# Nanobody Mutants Against a Nucleotidyl Transferase Domain

The target is a polymerase nucleotidyl transferase domain-containing protein from the TACK group.

Target sequence: MRDALKQFLNSVRKELGPGTRVYLFGSFARGDWLLDSDLDLIVVSSRFKDMPWHERYPLLRRMISPDIPTDILAYTPEEFEEVRRRSVIIMDAESYWVELTEEALT

Starting nanobody, numbered sequentially along its chain: EVQLVESGGGVVQPGRSLRLSCAASGFYDYAYAIHWVRQAPGKGLEWIGNIDGLDKADFNPSLKSLVTISRDDSTNTLYLQMNSLRAEDTAIYYCARSLLFSGRYSYWGKGTLVTVSS

Structure prediction before any mutation:
């Protein structure tokens, strides 16, 4: 799992720039995951501004093994600020999510 | 309890338009998207489009000019408007909800059959 997240972080920064932020949430962030648990990710990048939703997910999904069940939320910073004010799911995740950085993955 | 109920299917002549409804009930969140997906006889699932919690619609590029998705916030109902229907549009039409735009759907309706007469 940690190696897949390192590869994803490296790939997403290469594709979308070093200012891209990635958060892990859900069971893997809480530490209560099961063998068939989904990997839950939020990716925030200004490069999504003119990119429709149906292009964002396939771009990101190819950076993670198809054998890992994965959910990805892909937002611009503006969209992210809007949804984190309104979504109970995102507000709850914020209390425990882990921002993925090279340090967090060592 | 989350439920999705499609309606509006039936037999329709080629060249006509049809509007399908998806009534959603139960817990809702701005991180959800609701999708329209169809399955023609003997075919796999084909994604038509979705609308997210910020009311942004997105469509399968091959269908973009033929369909419109809208939401009535007061009734929590999603609509699929289909124009210039053809025989190949004959399918069971489903609405489905995902927490994320992953192609992984958490809840499905039972579907509504659209038959474009030949």
């Amino acid at each position: 799992m940690r190696d897949a997240l390192k590869q994803f972080l490296n790939s997403v920064r290469k594709e979308l720039g070093p200012g891209t932020r990635v958060y892990l949430f859900g069971s893997f962030a809480r530490g209560d995951w099961l063998l068939d648990s989904d990997l839950d990710l939020i990716v925030v990048s200004s490069r999504f501004k003119d990119m429709p939703w149906h292009e964002r997910y396939p771009l990101l999904r190819r950076m993670i093994s198809p054998d890992i069940p994965t959910d990805i939320l892909a937002y611009t910073p503006e969209e992210f600020e809007e949804v984190r004010r309104r979504s109970v799911i995102i507000m709850d995740a914020e209390s425990y999510w882990v921002e993925l950085t090279e340090e967090a993955l060592t | 309890e989350v439920q999705l109920v499609e309606s509006g299917g039936g037999v329709v002549q080629p060249g006509r338009s049809l509007r399908l409804s998806c009534a959603a009930s139960g817990f809702y969140d701005y991180a959800y998207a609701i999708h329209w997906v169809r399955q023609a006889p003997g075919k796999g699932l084909e994604w038509i489009g979705n609308i997210d919690g910020l009311d942004k619609a997105d469509f399968n590029p091959s269908l973009k000019s033929l369909v419109t998705i809208s939401r009535d916030d007061s009734t929590n109902t999603l609509y699929l408007q289909m124009n210039s229907l053809r025989a190949e549009d004959t399918a069971i039409y489903y609405c489905a909800r995902s927490l994320l735009f992953s192609g992984r759907y958490s809840y499905w309706g039972k579907g509504t059959l659209v038959t474009v007469s030949s």

Every structure and outcome here is a computational prediction, and none comes from an experiment.

## Mutant 1

Binder Asp58, in CDR2, rests against target Trp53 and His54 and hydrogen-bonds to the histidine. Binder Ser102, in CDR3, hydrogen-bonds to target Asp71 and, through its backbone, to Tyr57. Is it true that p.Asp58Thr with p.Ser102Leu would impair recognition of the target?

True, predicted recognition is impaired, and the starting design remains the incumbent, the best design so far. No reliable pose emerges. Lost hydrogen bonds are a plausible cause, at either position or both.

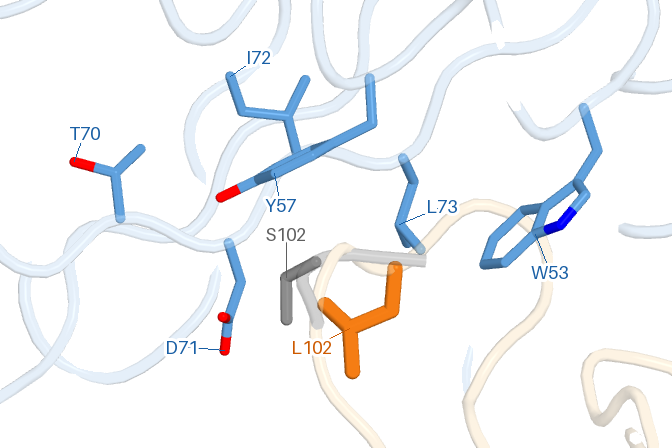
The p.Ser102Leu site, with the old side chain gray, the new one orange, and target Trp53, Tyr57 and Thr70 to Leu73 blue. In every panel, a dashed line is a polar contact in that particular model; the text follows the consensus of the predictions, so the two can differ.

## Mutant 2

Binder Phe101, in CDR3, lies against target Trp53, which binder Asp58 also touches. Is the mutant with p.Asp58Leu and p.Phe101Trp worse at binding than the incumbent?

Yes, it is predicted to be worse, and its placement is uncertain. Leucine cannot make aspartate's side-chain hydrogen bonds, and the larger tryptophan may crowd its site.

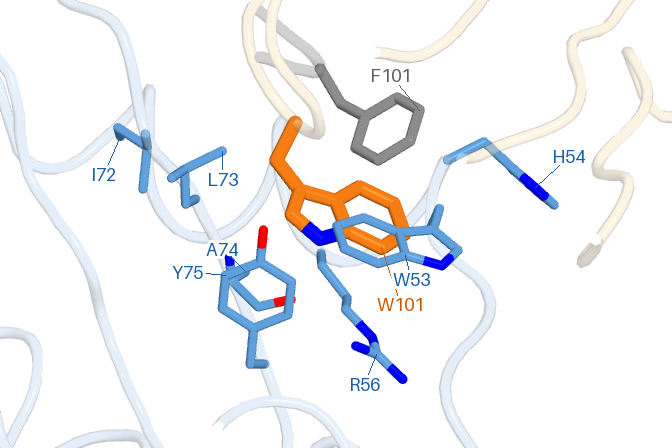
Overlaid on the incumbent's pose, p.Phe101Trp appears with target Trp53, His54, Arg56 and Ile72 to Tyr75.

## Mutant 3

In the binder's CDR3, Leu100 grazes target Ile72 and Leu73, while Arg104 forms salt bridges with target Asp38 and Asp71. Tighter or looser binding after p.Leu100Asn and p.Arg104Trp?

Neither, really: predicted binding is about the same, and the incumbent stays. Asn100 settles against target Tyr57, while Trp104 finds no lasting partner. Either the salt bridges contribute little or the new contact offsets their loss.

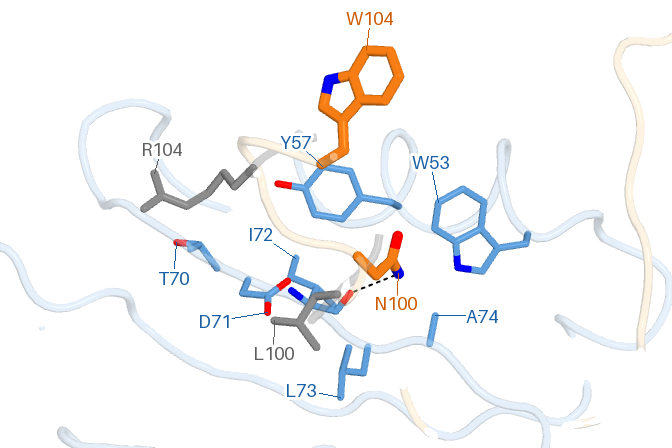
The p.Leu100Asn and p.Arg104Trp sites, with target Trp53, Tyr57 and Thr70 to Ala74.

## Mutant 4

Binder Asp29, in CDR1, hydrogen-bonds to target Ser87 and the backbone of Val88 and Ile89. Binder Tyr32 also touches that isoleucine, and binder Leu54, in CDR2, meets target Glu82. Would p.Asp29Met, p.Tyr32Val and p.Leu54Tyr together impair recognition?

They would, severely, in the prediction, and no dependable pose remains. Aspartate suits the exposed backbone NH groups at the start of a helix, where target Val88 and Ile89 lie. Methionine probably loses that fit, although the other mutations may share the blame.

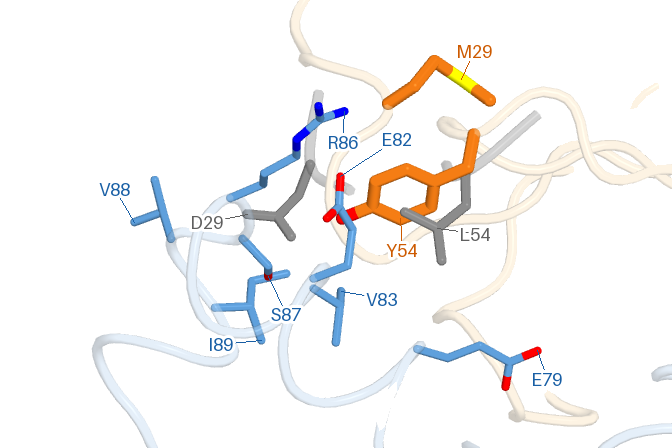
Overlaid on the incumbent's pose, p.Asp29Met and p.Leu54Tyr appear with target Glu79, Glu82, Val83 and Arg86 to Ile89.

## Mutant 5

Binder Phe59, in CDR2, only brushes target His54, while binder Ser102 bonds to target Tyr57 and Asp71. Does the mutant with p.Phe59Tyr and p.Ser102Thr bind less well than the incumbent?

No, they are predicted to be comparable, and neither mutation is kept. Tyr59 remains peripheral, and Thr102 leans on target Tyr57 without serine's hydrogen bonds. Binder Ala31 and Asn50 gain contact with target Ile90 and Trp53, respectively, while binder Pro61 leaves target His54. These changes seem to cancel.

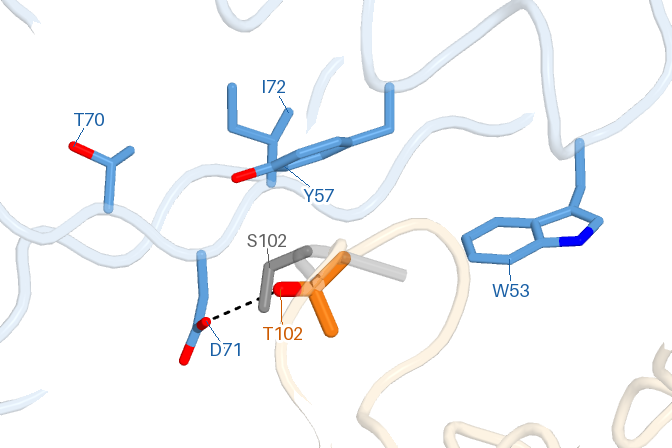
The p.Ser102Thr site, with target Trp53, Tyr57 and Thr70 to Ile72.

## Mutant 6

Binder Asp52, in CDR2, sits against target Trp53, and binder Phe59 skims target His54. Tighter or looser binding after p.Asp52Pro and p.Phe59Tyr?

Neither: computed binding holds about level, so the incumbent stays. Pro52 has no stable contact, and Tyr59 skims the histidine as phenylalanine does. This suggests that Asp52's packing is dispensable.

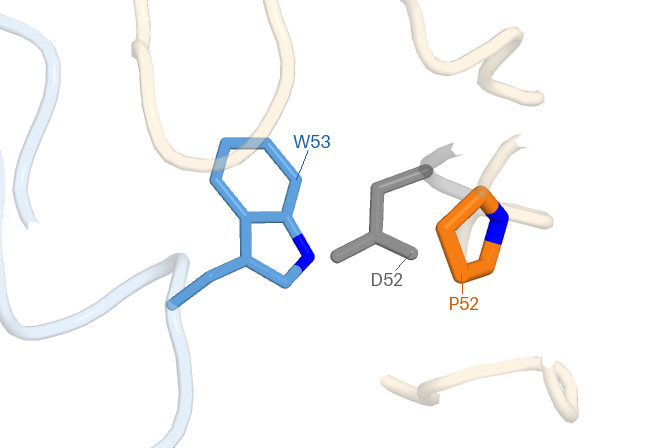
The p.Asp52Pro site, with target Trp53.

## Mutant 7

Binder Asp29 holds target Ser87 to Ile89, its neighbor Tyr30 lies against target Arg86 and Ser87, and binder Ser102 bonds to target Asp71. Is it true that p.Asp29Tyr, p.Tyr30His and p.Ser102Tyr would impair recognition?

True, predicted recognition falls sharply, and the binder cannot be placed reliably. Large rings replace small hydrogen-bonding residues in both CDR1 and CDR3, so either loop could be responsible.

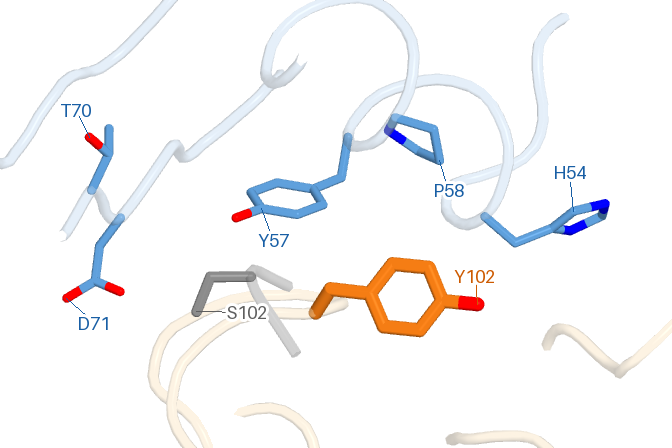
Overlaid on the incumbent's pose, p.Ser102Tyr appears with target His54, Tyr57, Pro58, Thr70 and Asp71.

## Mutant 8

Binder Asp29 bonds to the target at Ser87 to Ile89. More lightly, binder Ala31 touches target Tyr75, Val83, Ser87 and Ile90, and binder Leu100 touches target Ile72 and Leu73. Is the mutant with p.Asp29Leu, p.Ala31Thr and p.Leu100His a poorer binder than the incumbent?

Yes, it is predicted to be far poorer, with no trustworthy pose. Leucine's inability to replace Asp29's hydrogen bonds is a likely cause, though it is not tested alone.

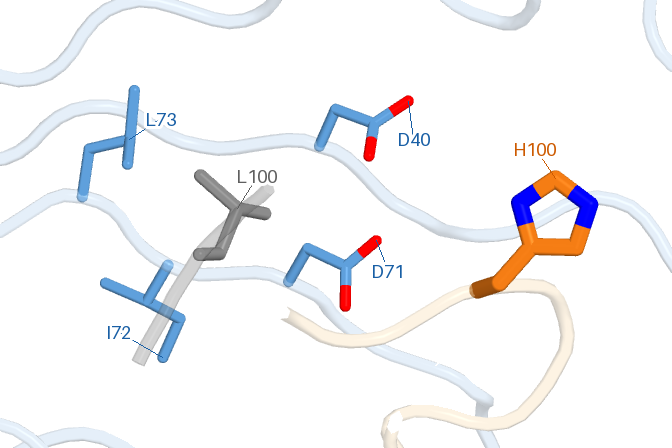
Overlaid on the incumbent's pose, p.Leu100His appears with target Asp40 and Asp71 to Leu73.

## Mutant 9

Binder Ala31 grazes the patch around target Ile90, binder Phe101 rests on target Trp53, and binder Ser102 bonds to target Asp71. Tighter or looser binding after p.Ala31Ser, p.Phe101Val and p.Ser102Arg?

Looser, by prediction, and the pose is too uncertain to read. Arginine could in principle pair with target Asp71, but it may be too long for this site. Valine also offers less packing surface than phenylalanine.

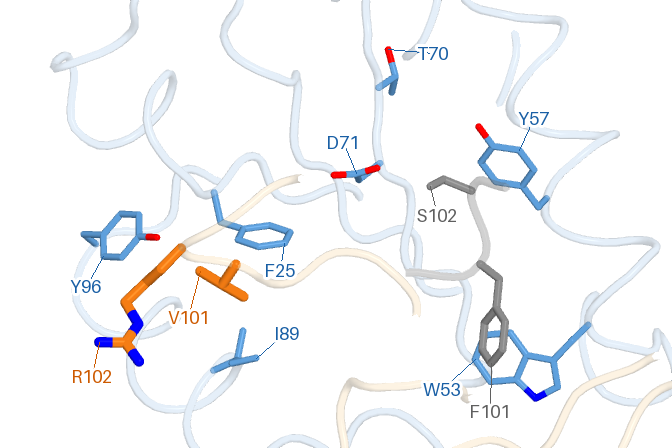
Overlaid on the incumbent's pose, p.Phe101Val and p.Ser102Arg appear with target residues including Trp53, Tyr57, Thr70 and Asp71.

## Mutant 10

Binder Asp29 and Tyr30 together cover target Arg86 to Ile89. Would p.Asp29Tyr with p.Tyr30Leu impair recognition?

It would: modelled recognition is far worse, and no convincing pose is found. With only CDR1 changed, this pair appears to be an anchor, although the share of each residue is unresolved.

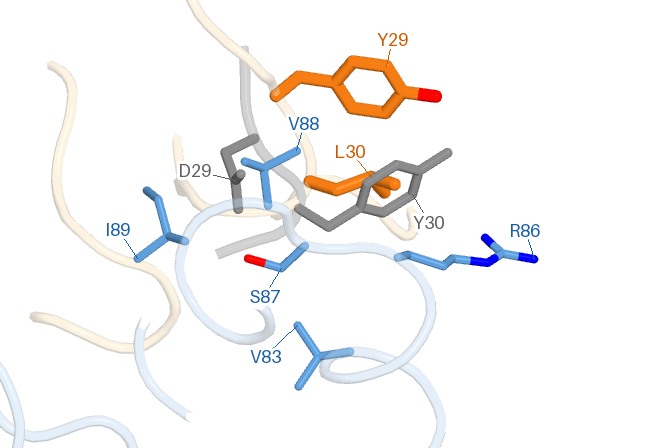
Overlaid on the incumbent's pose, p.Asp29Tyr and p.Tyr30Leu appear with target Val83 and Arg86 to Ile89.

## Mutant 11

Binder Asp52 touches target Trp53, and binder Ser102 bonds to target Tyr57 and Asp71. Is the mutant with p.Asp52Gly and p.Ser102Thr worse at binding than the incumbent?

No, it is predicted to be better and becomes the incumbent, carrying both mutations forward. Gly52 makes no lasting contact. Thr102 keeps the backbone hydrogen bond to target Tyr57 and the packing against Asp71, while binder Lys56 approaches the like-charged target Arg56. These contacts do not explain the gain.

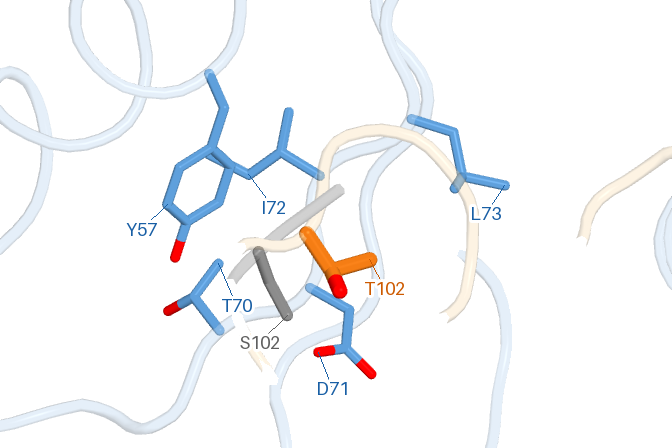
The p.Ser102Thr site, with target Tyr57 and Thr70 to Leu73.

## Mutant 12

Binder Gly53, in CDR2, has no regular partner. Binder Thr102 meets target Tyr57 and Asp71, and binder Arg104 pairs with target Asp38 and Asp71. Tighter or looser binding after p.Gly53Ile, p.Thr102Arg and p.Arg104Tyr?

Looser in the model, so the incumbent stays. The binder shifts: Ile53 reaches target Trp53, Tyr75 and Glu79, and CDR1 gains some contacts. However, Arg102 disengages, Tyr104 merely brushes target Pro66, and binder Lys56 loses its salt bridge to target Glu79. The new packing apparently cannot make up for the lost polar interactions.

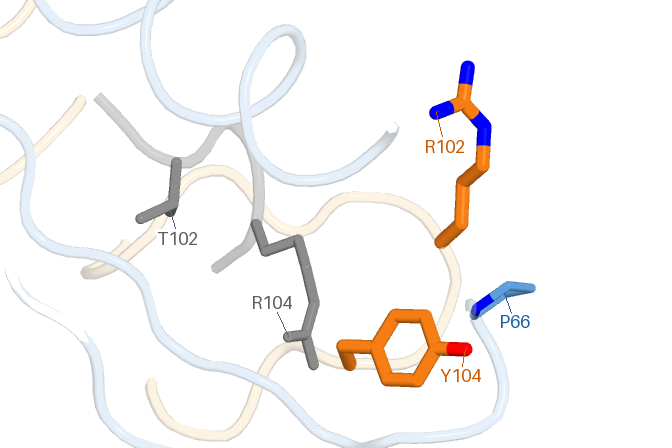
The p.Arg104Tyr and p.Thr102Arg sites, with target Pro66 and the old binder overlaid on the new pose.

## Mutant 13

Binder Gly53 makes no consistent contact, whereas binder Asp58 hydrogen-bonds to the backbone of target Trp53 and His54 and to the histidine ring. Is it true that p.Gly53Phe with p.Asp58Ile would impair recognition?

True, and the predicted loss is large, leaving no credible pose. Each mutant lacking Asp58 fares worse, which suggests that its hydrogen bonds matter, though the phenylalanine may also crowd the interface.

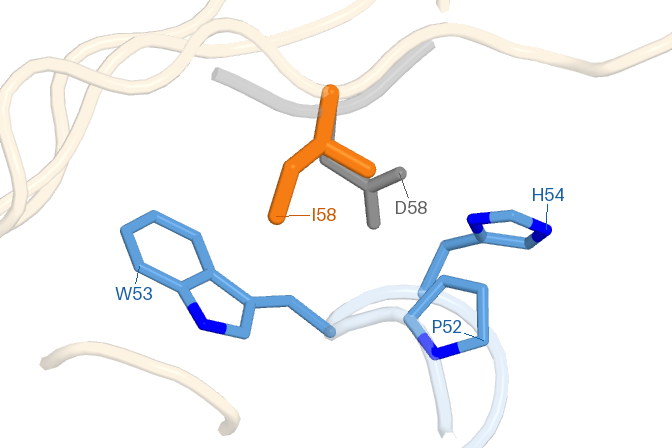
Overlaid on the incumbent's pose, p.Asp58Ile appears with target Pro52, Trp53 and His54.

## Mutant 14

Binder Phe101 now lies against target Trp53, Ala74 and Tyr75, and binder Gly103 just reaches target Tyr57. Does the mutant with p.Phe101Asn and p.Gly103Pro bind less well than the incumbent?

No, it is predicted to bind better and takes over as incumbent. Asn101 hydrogen-bonds to the backbone of target Trp53 and touches Trp53 and His54, while Pro103 rests on target Tyr57. Binder Thr102 trades its bond to that tyrosine for one to the backbone of target Ile72. Proline may stiffen the loop while asparagine supplies a polar anchor, but their effects cannot be separated.

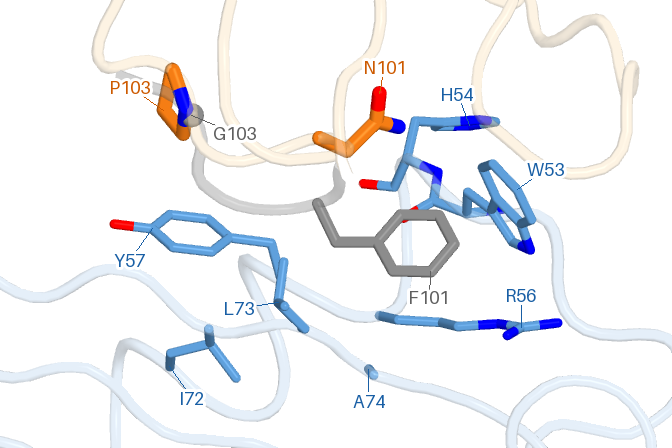
The p.Phe101Asn and p.Gly103Pro sites, with target Trp53, His54, Arg56, Tyr57 and Ile72 to Ala74.

## Mutant 15

Binder Ala31 now touches target Ile89 and Ile90, and binder Leu100 sits against target Trp53, Leu73 and Tyr75. Tighter or looser binding after p.Ala31Ile and p.Leu100Gly?

Tighter, by prediction, making this the new incumbent. Ile31 keeps alanine's partners and adds target Leu73, which Gly100 now only grazes. Target Arg86 gains a salt bridge with binder Asp55 and loses a hydrogen bond with binder Tyr30. CDR1 may be taking over hydrophobic packing while glycine lets CDR3 settle.

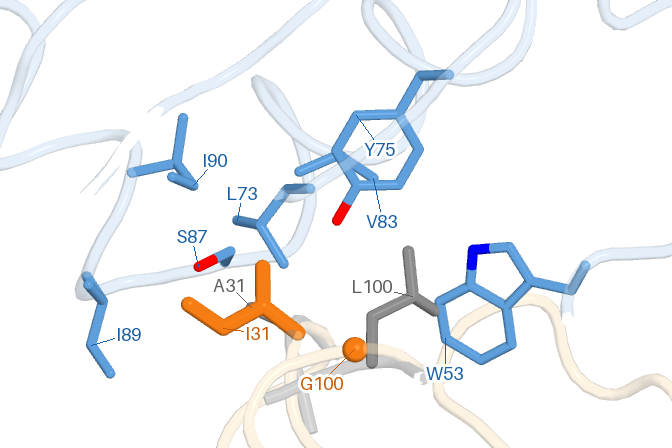
The p.Ala31Ile and p.Leu100Gly sites, with target residues including Trp53, Leu73, Tyr75, Ile89 and Ile90.

## Mutant 16

Binder Ile31 contacts target Leu73, Ile89 and Ile90, binder Gly52 skims target Trp53, and binder Ser106, in CDR3, has no stable partner. Would p.Ile31Ala, p.Gly52Asp and p.Ser106Asp impair recognition?

They would not; predicted recognition improves, and this mutant becomes the incumbent. Ala31 retains only target Ile90, Asp52 skims the tryptophan, and Asp106 stays unengaged. Elsewhere, binder His35 and Asn50 meet target Trp53, and binder Asn101 gains a backbone-to-backbone hydrogen bond with target Ile72, although binder Asp55 loses its salt bridge. The mutated residues' own contacts do not explain the gain, which may be indirect.

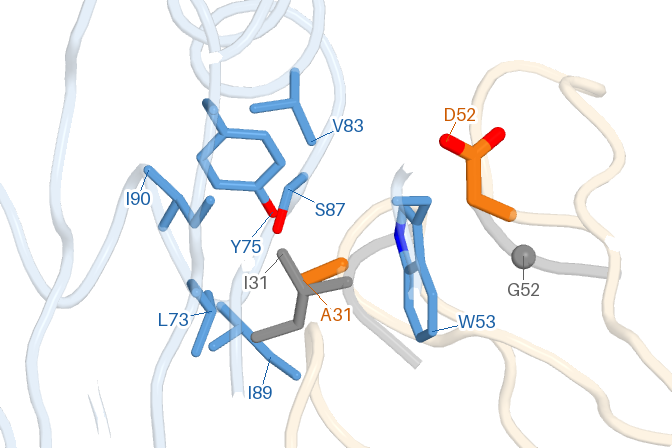
The p.Ile31Ala and p.Gly52Asp sites, with target residues including Trp53, Leu73, Ile89 and Ile90.

## Mutant 17

Binder Asp29 and Tyr30 still hold target Arg86 to Ile89. Binder Thr102 touches target Tyr57 and Asp71 and bonds to the Ile72 backbone. Is the mutant with p.Asp29Ser, p.Tyr30Asp and p.Thr102Phe worse at binding than the incumbent?

Yes, it is predicted to be much worse, with no reliable placement. Serine may be a poor substitute for aspartate's reach and charge, but removing the ring at position 30 or adding one at 102 could matter as much.

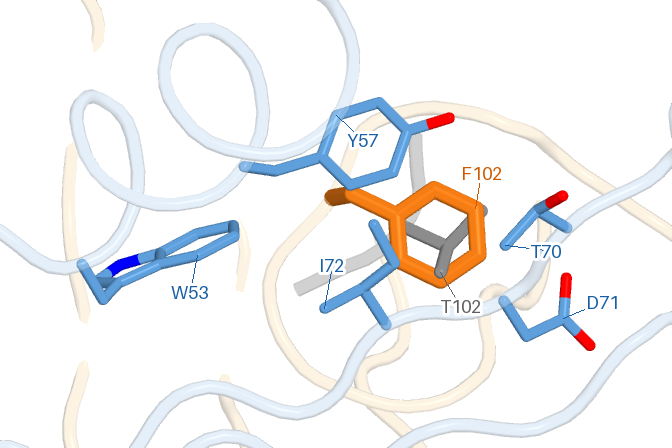
The p.Thr102Phe site, with target Trp53, Tyr57 and Thr70 to Ile72.

## Mutant 18

Binder Asp52 brushes target Trp53, and binder Leu54 lies along target Glu79 and Glu82. Tighter or looser binding after p.Asp52Pro and p.Leu54Phe?

Far looser, in the prediction. Both new residues press against target Trp53, and Phe54 also meets target Tyr75 and Glu79. However, binder His35 leaves the tryptophan and binder Lys56 loses its salt bridge. Because mutant 6 tolerates Pro52, phenylalanine is the likelier cause, though the surrounding sequence differs.

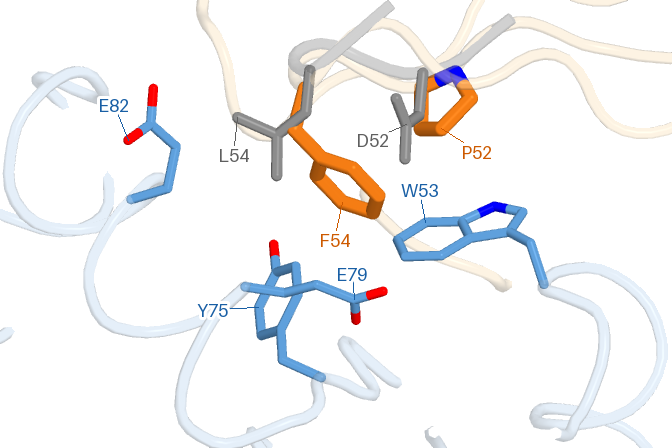
The p.Leu54Phe and p.Asp52Pro sites, with target Trp53, Tyr75, Glu79 and Glu82.

## What the target wants

The best design overall is mutant 16, predicted to bind far better than the start and modelled with a confident interface. Its net mutations are p.Leu100Gly, p.Phe101Asn, p.Ser102Thr, p.Gly103Pro and p.Ser106Asp, all in CDR3.

Final sequence: EVQLVESGGGVVQPGRSLRLSCAASGFYDYAYAIHWVRQAPGKGLEWIGNIDGLDKADFNPSLKSLVTISRDDSTNTLYLQMNSLRAEDTAIYYCARSLGNTPRYDYWGKGTLVTVSS

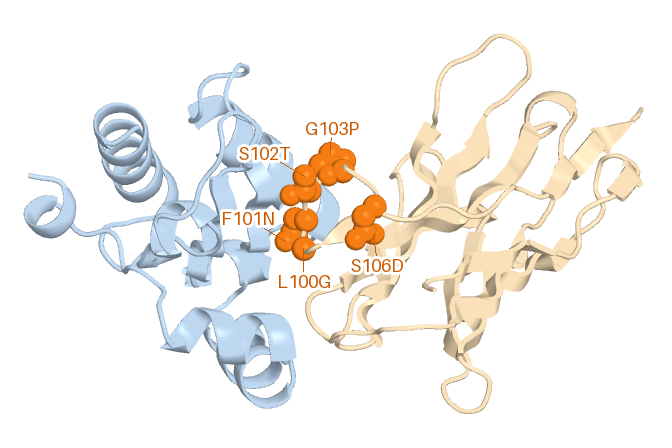
The final complex, with the target pale blue, the binder pale orange, and side chains that differ from the start as orange spheres.

The predictions favor short polar side chains that reach the target's backbone. Binder Asp29 does this at target Val88 and Ile89, with binder Tyr30 packing alongside, and binder Asp58 does it at target Trp53 and His54. In CDR3, Asn101 bonds to the backbone of target Trp53, Ile72 and Ala74, and binder Thr102 to that of target Ile72.

Around these anchors, the favored design has glycine at binder position 100, Pro103 against target Tyr57, and binder Ala33, His35 and Asn50 around target Trp53. Binder Lys56 and Arg104 supply positive charges for target Glu79 and Asp71, respectively, although one mutant loses the arginine at no net cost. Binder positions 31 and 52 allow some variation.

The predictions disfavor replacing binder Asp29, Tyr30 or Asp58, putting a large side chain at 102, or adding bulk at 53 or 54. Each warning is inferred from combined mutations. Together they suggest preserving the polar anchors before adding hydrophobic surface.